# Shaping a minibinder against a DJ-1/PfpI family protein

A tryptophan sits on a helix near the end of the target chain, flanked by proline, isoleucine and methionine. This greasy patch belongs to a DJ-1/PfpI family protein from the Sinorhizobium/Ensifer group. The binder facing it was a 65-residue protein with three helices.

Target sequence: MTKAMTNEPAEIGIVVHEEALMSAVYGLTDMFNVANLQSSEHHGTNAPQLRVSHWKLGQDGSVTRGFDSHPGLPAGTLSALILPPTLSVELQMKRDLREVSAWLQQRHAEGTVVSSVCGGAYLLAESGLVQGRALTTHWSHAEQIARRFPQVHVDTDKLMIDEGDIITTGGMMAWINLGLKMVDRFMGSTVMLATARFMVVDPGHASKVTTVSSPRAWIMAMR

Starting binder: SPFLKTYLGFAAIVYALPDEEERQQLFAMFRFYQQEYQAYKDAGDKEKAQEVFDRFLDDFEEAIQ

In silico complex, binder last:
């Protein structure tokens, strides 16, 4: 196996909009930050790292970089993008999505893997990237997407469809599986398994969080 | 790693802050100190690594006042 990786982290972007399920956005951000810590624990200073970024979709259709785990690094090509679950496909249908659609098309043309979770598949379908292709989504959106985009092949019998350049997942909690797939792809299975175990089973951390009443009290406890 | 053990509590506190730029800066501070910690740990200097974590906690406490 080659080790000709650059020391630059692979960048994973998460699209954030007013209808996004923020528990998934923050959950994925935390997962990738924890994966970085696990990578350092297992591999030392030169360990593979992920750059996590948020891409804000404004009301005017603009797409701008927000949160960035590595803000000192120059802009580069995104390795992957995640379209999170949406609270309302209906509100997204009322937006002018032409600019974000063009932005997604350009990222995909540059080699970015574009992925969706649950109702995030609506934005993917609107972008044109899955015309004539299969996608999965949450079952509650399937008929609406199929009706609106007749050239998109909606298949909710599959929990995940991974076509290499496009990855779609159906359930609202499938962002967990998608996130771990990304960790495995960019950082390897040892880091992915350690990340999964930490995110599910950390009773020591949960106990400390439930016993502190304020940020200052928590900081004192960490000393 | 003390940074691993403190991450979720740190993130929970920071997400509660209303200002996006402040949240961004605090995550960058966490990463900066974690990198310094890791460098001393890799060099076998446990005492300096611990001092880095202590400075992180001091700076974090000051930042959220």
């Amino acid at each position: 196996m080659t080790k000709a990786m650059t020391n630059e982290p692979a960048e994973i972007g998460i699209v954030v909009h007013e209808e996004a399920l923020m528990s998934a956005v923050y959950g994925l951000t935390d997962m990738f930050n924890v994966a970085n810590l696990q990578s350092s624990e297992h591999h030392g200073t030169n360990a593979p790292q992920l750059r996590v970024s948020h891409w804000k979709l404004g009301q005017d259709g603009s797409v701008t970089r927000g949160f960035d785990s590595h803000p000192g690094l120059p802009a580069g090509t995104l390795s992957a993008l995640i379209l999170p679950p949406t609270l309302s496909v209906e509100l997204q249908m009322k937006r002018d999505l032409r600019e974000v659609s063009a932005w997604l098309q350009q990222r995909h043309a540059e080699g970015t893997v574009v992925s969706s979770v649950c109702g995030g598949a609506y934005l993917l379908a609107e972008s044109g990237l899955v015309q004539g292709r299969a996608l999965t989504t949450h079952w509650s959106h399937a008929e609406q997407i199929a009706r609106r985009f007749p050239q998109v092949h909606v298949d909710t019998d599959k929990l995940m469809i991974d076509e290499g350049d496009i990855i779609t997942t159906g359930g609202m909690m499938a962002w967990i599986n998608l996130g771990l797939k990304m960790v495995d792809r960019f950082m390897g299975s040892t880091v992915m398994l350690a990340t999964a175990r930490f995110m599910v089973v950390d009773p020591g951390h949960a106990s400390k969080v439930t016993t502190v009443s304020s940020p200052r009290a928590w900081i004192m406890a960490m000393r | 790693s003390p940074f691993l053990k403190t991450y979720l509590g740190f993130a929970a506190i920071v997400y509660a802050l209303p200002d996006e730029e402040e949240r961004q800066q605090l995550f960058a501070m966490f990463r900066f100190y974690q990198q310094e910690y890791q460098a001393y740990k890799d060099a076998g200097d446990k005492e300096k690594a611990q001092e880095v974590f202590d400075r992180f906690l001091d700076d974090f406490e000051e930042a959220i006042q």

Every structure here was modeled, and every verdict on binding is a prediction from those models, not a measurement. Each design added mutations to the working design, the best binder so far, and replaced it only if predicted to bind better.

## The patch around target Trp218

F60M changed a phenylalanine in the binder's third helix that rested on target Ile219. The predicted affinity it conferred about equaled that of the working design, still the starting binder. Methionine kept the contact, suggesting that a flexible hydrophobic chain could stand in for the ring.

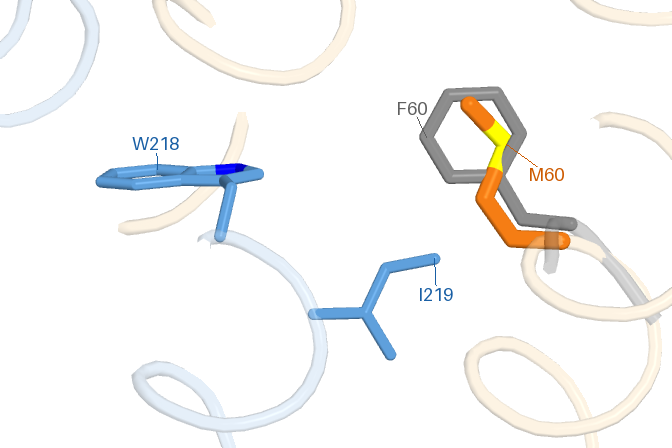
F60M beside target Trp218 and Ile219, with the old side chain gray, the new one orange and target residues blue. Dashes in these pictures mark polar contacts in a single prediction; some don't hold up in repeat predictions, and the text doesn't count them.

I64S replaced an isoleucine near the binder's end that lay against target Pro215 and Ile219. With it in place, the binder was predicted to roughly match the working design. Serine only grazed Ile219, so the lost packing probably contributed little.

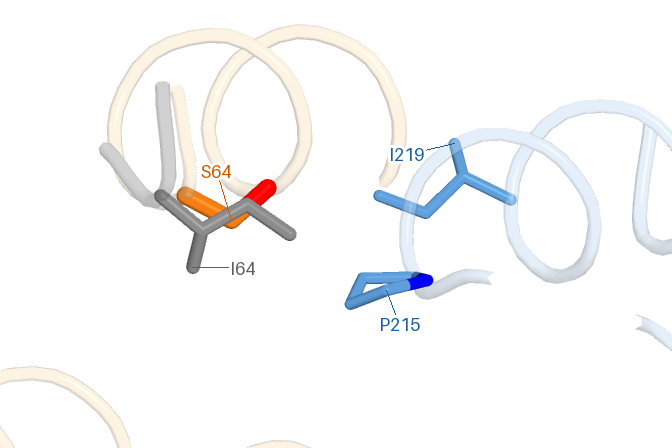
I64S with target Pro215 and Ile219.

T6A trimmed a first-helix threonine that touched target Trp218 and Met222. Compared with the working design, this binder showed a gain in predicted affinity, and the mutation was kept. Alanine touched only Trp218, and a few contacts elsewhere were lost. Its small size or its preference for helices may have helped, but the contacts alone don't explain the gain.

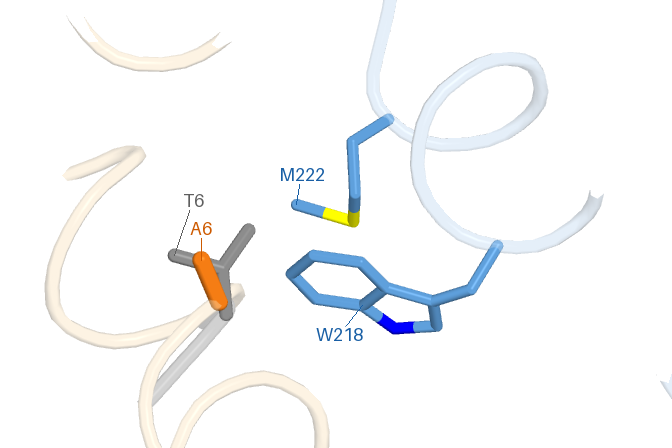
T6A with target Trp218 and Met222.

## The first helix and its neighbors

The next design combined L4W, I13L and E61R. Leu4 had touched target Leu37 and Phe198, Ile13 had touched target Pro215 and Trp218, and Glu61 had formed salt bridges with target Arg216 and Arg223. Predicted affinity trailed the working design's by a wide margin. Leu13 kept its partners, but Trp4 lost Leu37, and Arg61 put a positive charge near Arg223. Poor fit and repulsion may both have contributed.

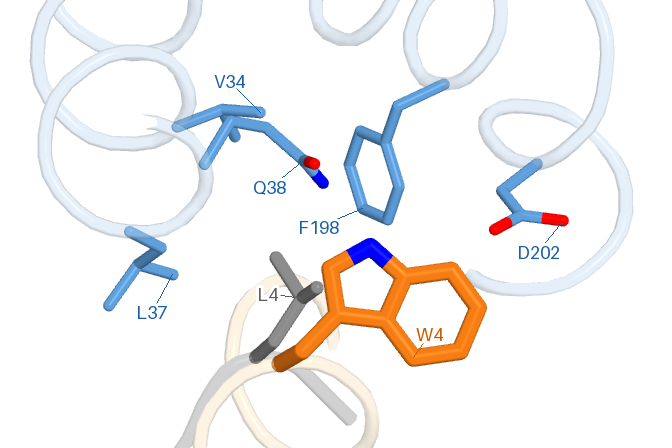
L4W among target Val34, Leu37, Gln38, Phe198 and Asp202.

A6D, Y7W and E20K came together. Ala6 had rested on target Trp218, and Glu20 had paired with target Lys56. Tyr7 had hydrogen-bonded to target Asp30 and Asn33 while lying against Val34 and Leu37. With these mutations, the binder was predicted to badly underperform the working design, and it found no reliable binding position. Each was suspect: a charge against a greasy ring, the loss of tyrosine's hydroxyl, and a lysine facing another lysine.

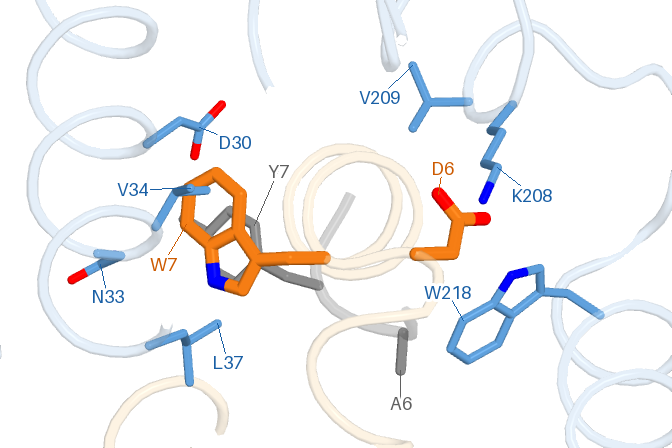
Y7W and A6D laid onto the earlier pose, near target Asp30, Asn33, Leu37 and Trp218.

## The second helix and the target's loops

Q38L, D54W and F60Y formed one design. The binder's Gln38 had touched target Ser40 and Thr45, Asp54 had grazed target Arg223, and Phe60 had leaned on target Trp218 and Ile219. Relative to the working design, predicted affinity fell steeply. Leu38 lost Thr45, while the other replacements kept similar contacts. Such modest differences don't account for so large a drop.

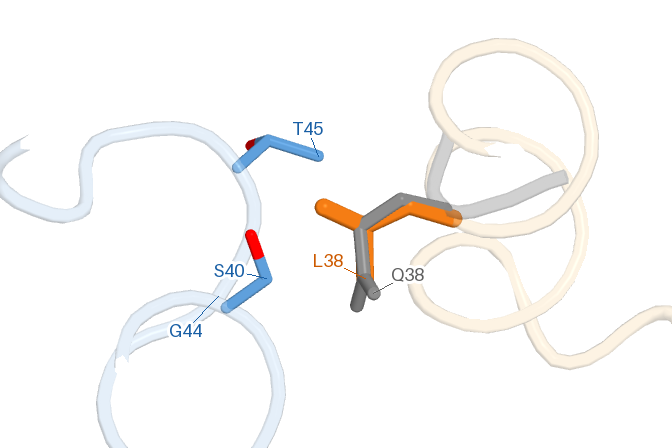
Q38L with target Ser40, Gly44 and Thr45.

Q24L arrived with F53Y and I64R. Gln24 had touched target Phe67 and hydrogen-bonded to the backbone of Asp68. In the third helix, Phe53 had brushed target Met222, and Ile64 had met target Ile219. The affinity conferred was predicted to trail the working design's. Leu24 kept only Phe67, Tyr53 and Arg64 made no lasting contact, and binder Glu61 lost its bridge to target Arg223. Leucine cannot hydrogen-bond through its side chain, which may explain part of the loss.

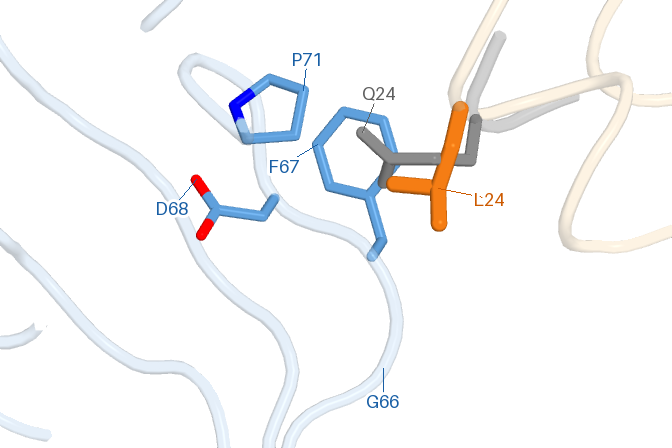
Q24L beside target Gly66, Phe67, Asp68 and Pro71.

Y15R and Q24N changed that same glutamine and a first-helix tyrosine, which had touched target Tyr26 and hydrogen-bonded to Asp30. With both in place, the binder outperformed the working design in the prediction and succeeded it. Arg15 stayed against Tyr26 and formed a salt bridge with Asp30. The shorter Asn24 bonded to the backbones of both target Gly66 and Asp68. Either improved polar match could have been responsible.

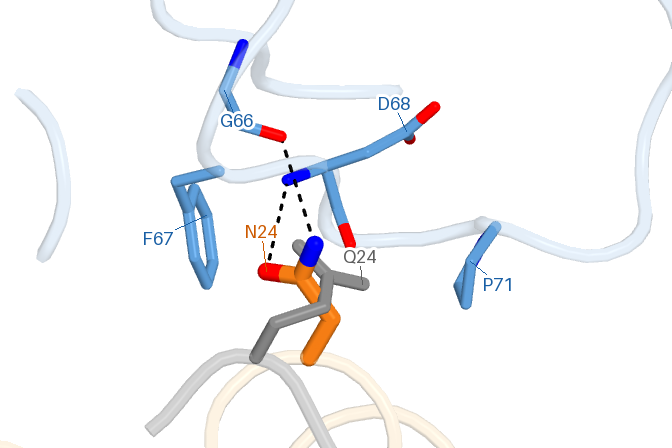
Q24N beside target Gly66, Phe67, Asp68 and Pro71.

L8E, E20I and D42E followed. Leu8 had lain against target Phe198, Asp202 and His205, Glu20 had paired with target Lys56, and Asp42 had hydrogen-bonded to the backbone of target Thr45. Compared with the working design, this binder showed a severe loss of predicted affinity and had no dependable pose. An acid introduced near Asp202 and the removal of the Lys56 salt bridge were plausible causes.

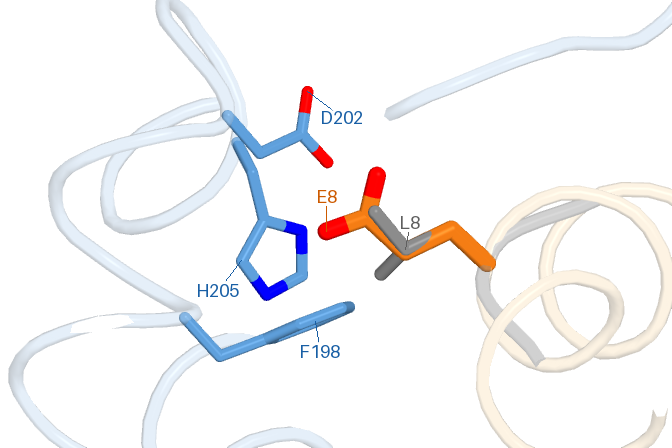
L8E laid onto the earlier pose, near target Phe198, Asp202 and His205.

## Target Glu41 and Arg216

Another design carried R23Q, Q38R and E61N. Arg23 had made no consistent contact, the binder's Gln38 had met target Ser40, Gly44 and Thr45, and Glu61 had bridged to target Arg216 and Arg223. The predicted affinity exceeded the working design's, and all three mutations were carried forward. Arg38 took over the salt bridge to target Glu41 from binder Lys41, while Gln23 remained unengaged. Asn61 touched target Ile219 without either bridge, so those bridges appeared dispensable in this combination.

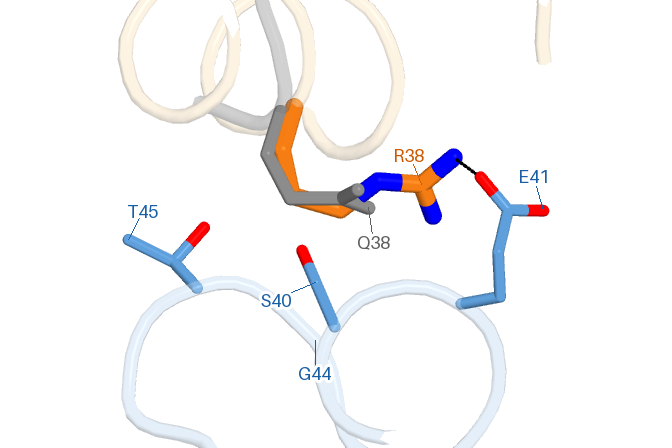
Q38R with target Ser40, Glu41, Gly44 and Thr45.

N24H, R38Y and D42S altered three polar residues along the second helix. Asn24 had bonded to the target backbone at Gly66 and Asp68, Arg38 had paired with target Glu41, and Asp42 had bonded to target Thr45. With these in place, the binder was expected to underperform the working design. His24 and Ser42 lost those hydrogen bonds. Tyr38 hydrogen-bonded to Glu41 and binder Lys41 regained its bridge, but this apparently did not compensate.

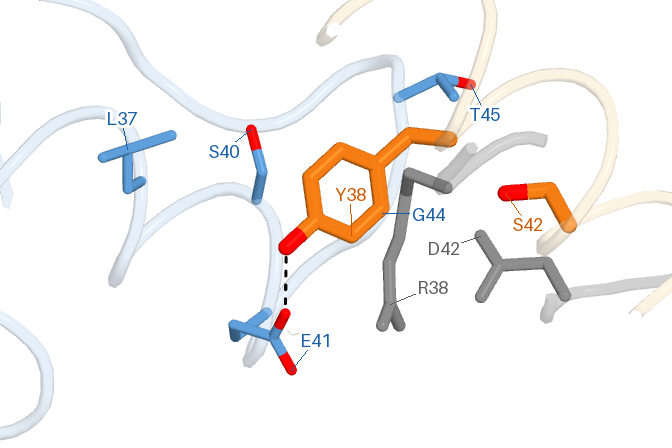
R38Y and D42S near target Ser40, Glu41, Gly44 and Thr45.

Y37W, K46E and Q65S changed residues on the margins. Tyr37 and Lys46 had no stable target contact, and the terminal Gln65 only skimmed target Arg216. Against the working design, this binder gained predicted affinity and took its place. Ser65 hydrogen-bonded to Arg216, Trp37 brushed target Glu41, and Glu46 stayed clear. The new bond offered the simplest explanation, though it was never tested alone.

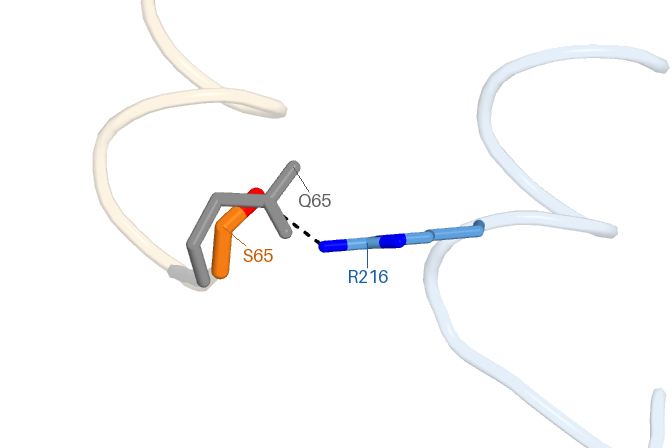
Q65S with target Arg216.

## The face around target Asp30 and Leu37

Y7K and F30V replaced two binder aromatics that shared target Leu37, with Tyr7 also bonding to target Asp30 and Asn33. The modeled affinity fell far short of the working design's, and no convincing complex emerged. Lysine might in principle pair with Asp30, but neither replacement offered a broad ring to cover the hydrophobic surface.

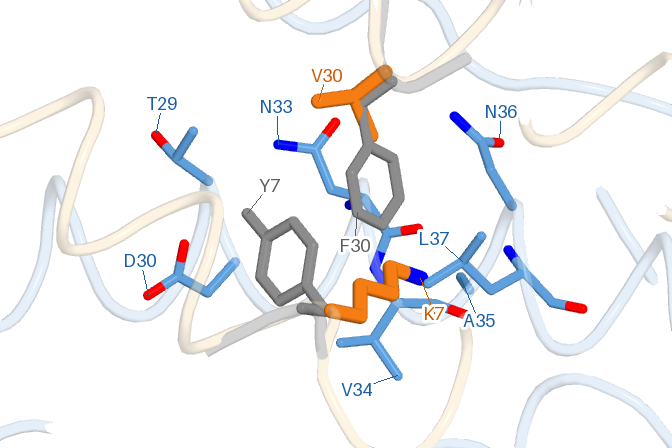
Y7K and F30V laid onto the earlier pose, near target Asp30, Asn33, Val34 and Leu37.

L4S shortened the leucine nestled among target Leu37, Gln38, Glu41 and Phe198. With it in place, the binder was predicted to underperform the working design. Serine scarcely reached these residues. Because the mutation stood alone, it was good evidence that leucine's packing mattered.

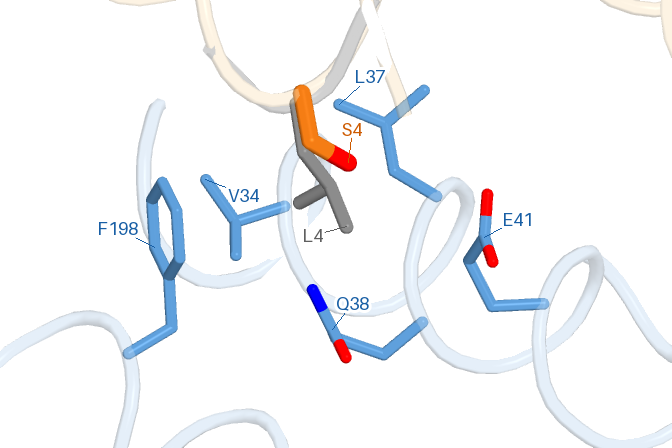
L4S among target Val34, Leu37, Gln38, Glu41 and Phe198.

## The first helix from Trp218 to Tyr26 on the target

A6L and F10V changed an alanine resting on target Trp218 and a phenylalanine that only brushed it. Compared with the working design, the binder lost predicted affinity. Val10 still grazed Trp218. Leu6 also reached target Met222, as threonine had, while binder Leu57 lost its contact there. This fit a preference for a small residue at position 6, although F10V may have shared the blame.

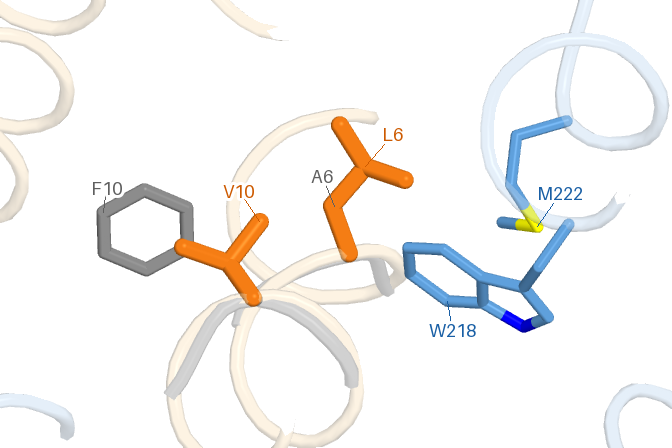
A6L and F10V with target Trp218 and Met222.

R15G removed the side chain that lay on target Tyr26 and paired with Asp30. The affinity it conferred trailed the working design's in the prediction. Glycine lost both interactions and only skimmed target Lys208. The missing contacts probably mattered, and glycine may also have loosened the helix.

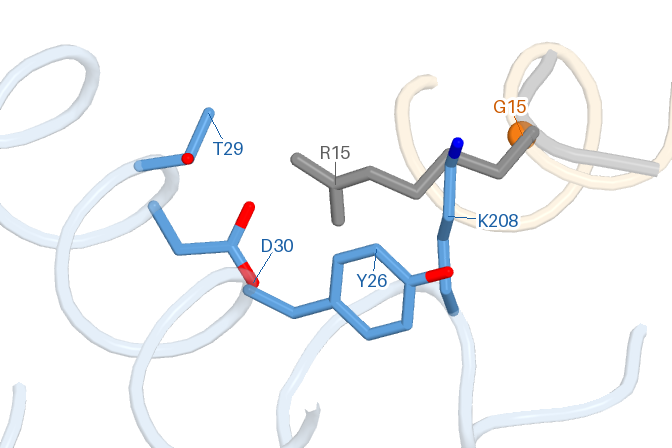
R15G with target Tyr26, Thr29, Asp30 and Lys208.

Y7H, L8A and G9K rewrote consecutive positions. Tyr7 had engaged target Asp30, Asn33, Val34 and Leu37, Leu8 had touched target Ala206, and Gly9 had sat just within reach of target Trp218. With all three in place, the binder was predicted to perform far below the working design, and its placement was uncertain. Histidine probably could not reproduce tyrosine's reach, though its neighbors changed too.

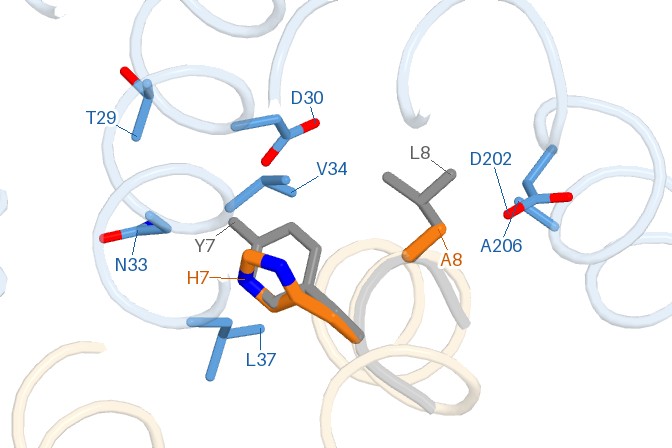
Y7H and L8A laid onto the earlier pose, near target Asp30, Asn33, Leu37 and Ala206.

## The target's acids, Asp30 and Glu41

R15A, Q34F and R38M replaced the arginines paired with target Asp30 and Glu41, plus a glutamine that touched target Leu37 and hydrogen-bonded to Ser40. Relative to the working design, the binder showed a large loss of predicted affinity and no trustworthy pose. None of the new side chains could supply those polar interactions, which likely left the target's acids poorly matched.

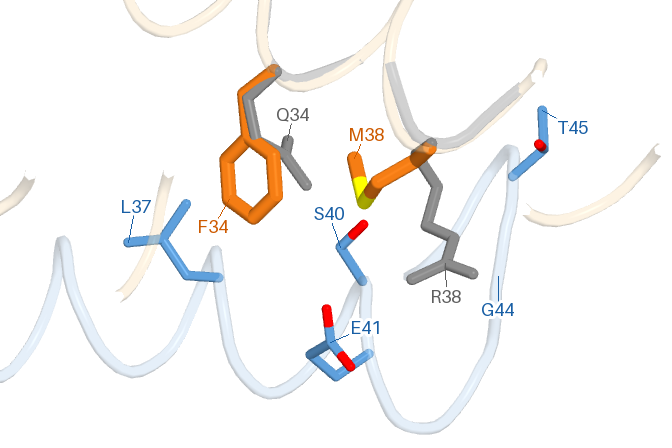
R38M and Q34F laid onto the earlier pose, near target Leu37, Ser40 and Glu41.

## What this target wants

The best design overall carried T6A, Y15R, R23Q, Q24N, Y37W, Q38R, K46E, E61N and Q65S. It had a confidently modeled interface and was predicted to bind far better than the starting binder.

Final binder: SPFLKAYLGFAAIVRALPDEEEQNQLFAMFRFYQQEWRAYKDAGDEEKAQEVFDRFLDDFNEAIS

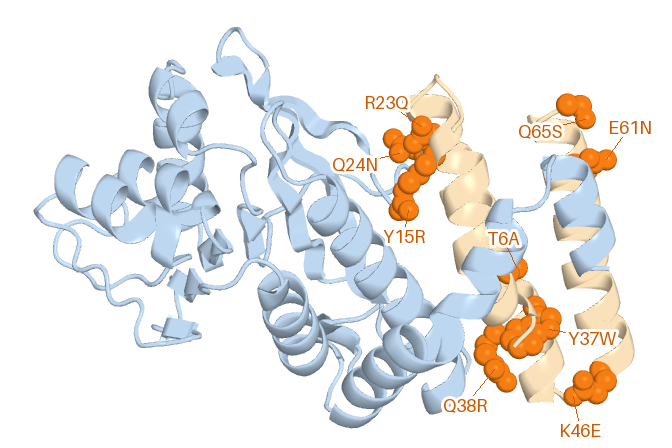
The final complex, with the target pale blue, the binder pale orange and the side chains changed from the start as orange spheres.

The predictions favored hydrophobic cover over target Leu37 and Phe198, supplied by binder Leu4 along with Tyr7 and Phe30. Tyr7 also bonded to target Asp30 and Asn33, and every design replacing it lost its pose, though always alongside other mutations. Against target Trp218, small Ala6 was preferred, with binder Ile13, Leu57 and Phe60 covering the surrounding patch. Position 60 tolerated methionine and position 64 serine.

Around these contacts, the models favored complementary charges: binder Arg15 for target Asp30, Arg38 for Glu41, and Glu20 for Lys56. Short polar side chains suited binder positions 24, 42 and 65, facing the target's Gly66–Asp68 backbone, Thr45 and Arg216. Most of these preferences came from combined mutations and remain tentative.

The predictions argued against shrinking Leu4 or stripping Arg15 and, less directly, against bulk at position 6, like charges facing each other, and greasy side chains in place of hydrogen-bonding ones.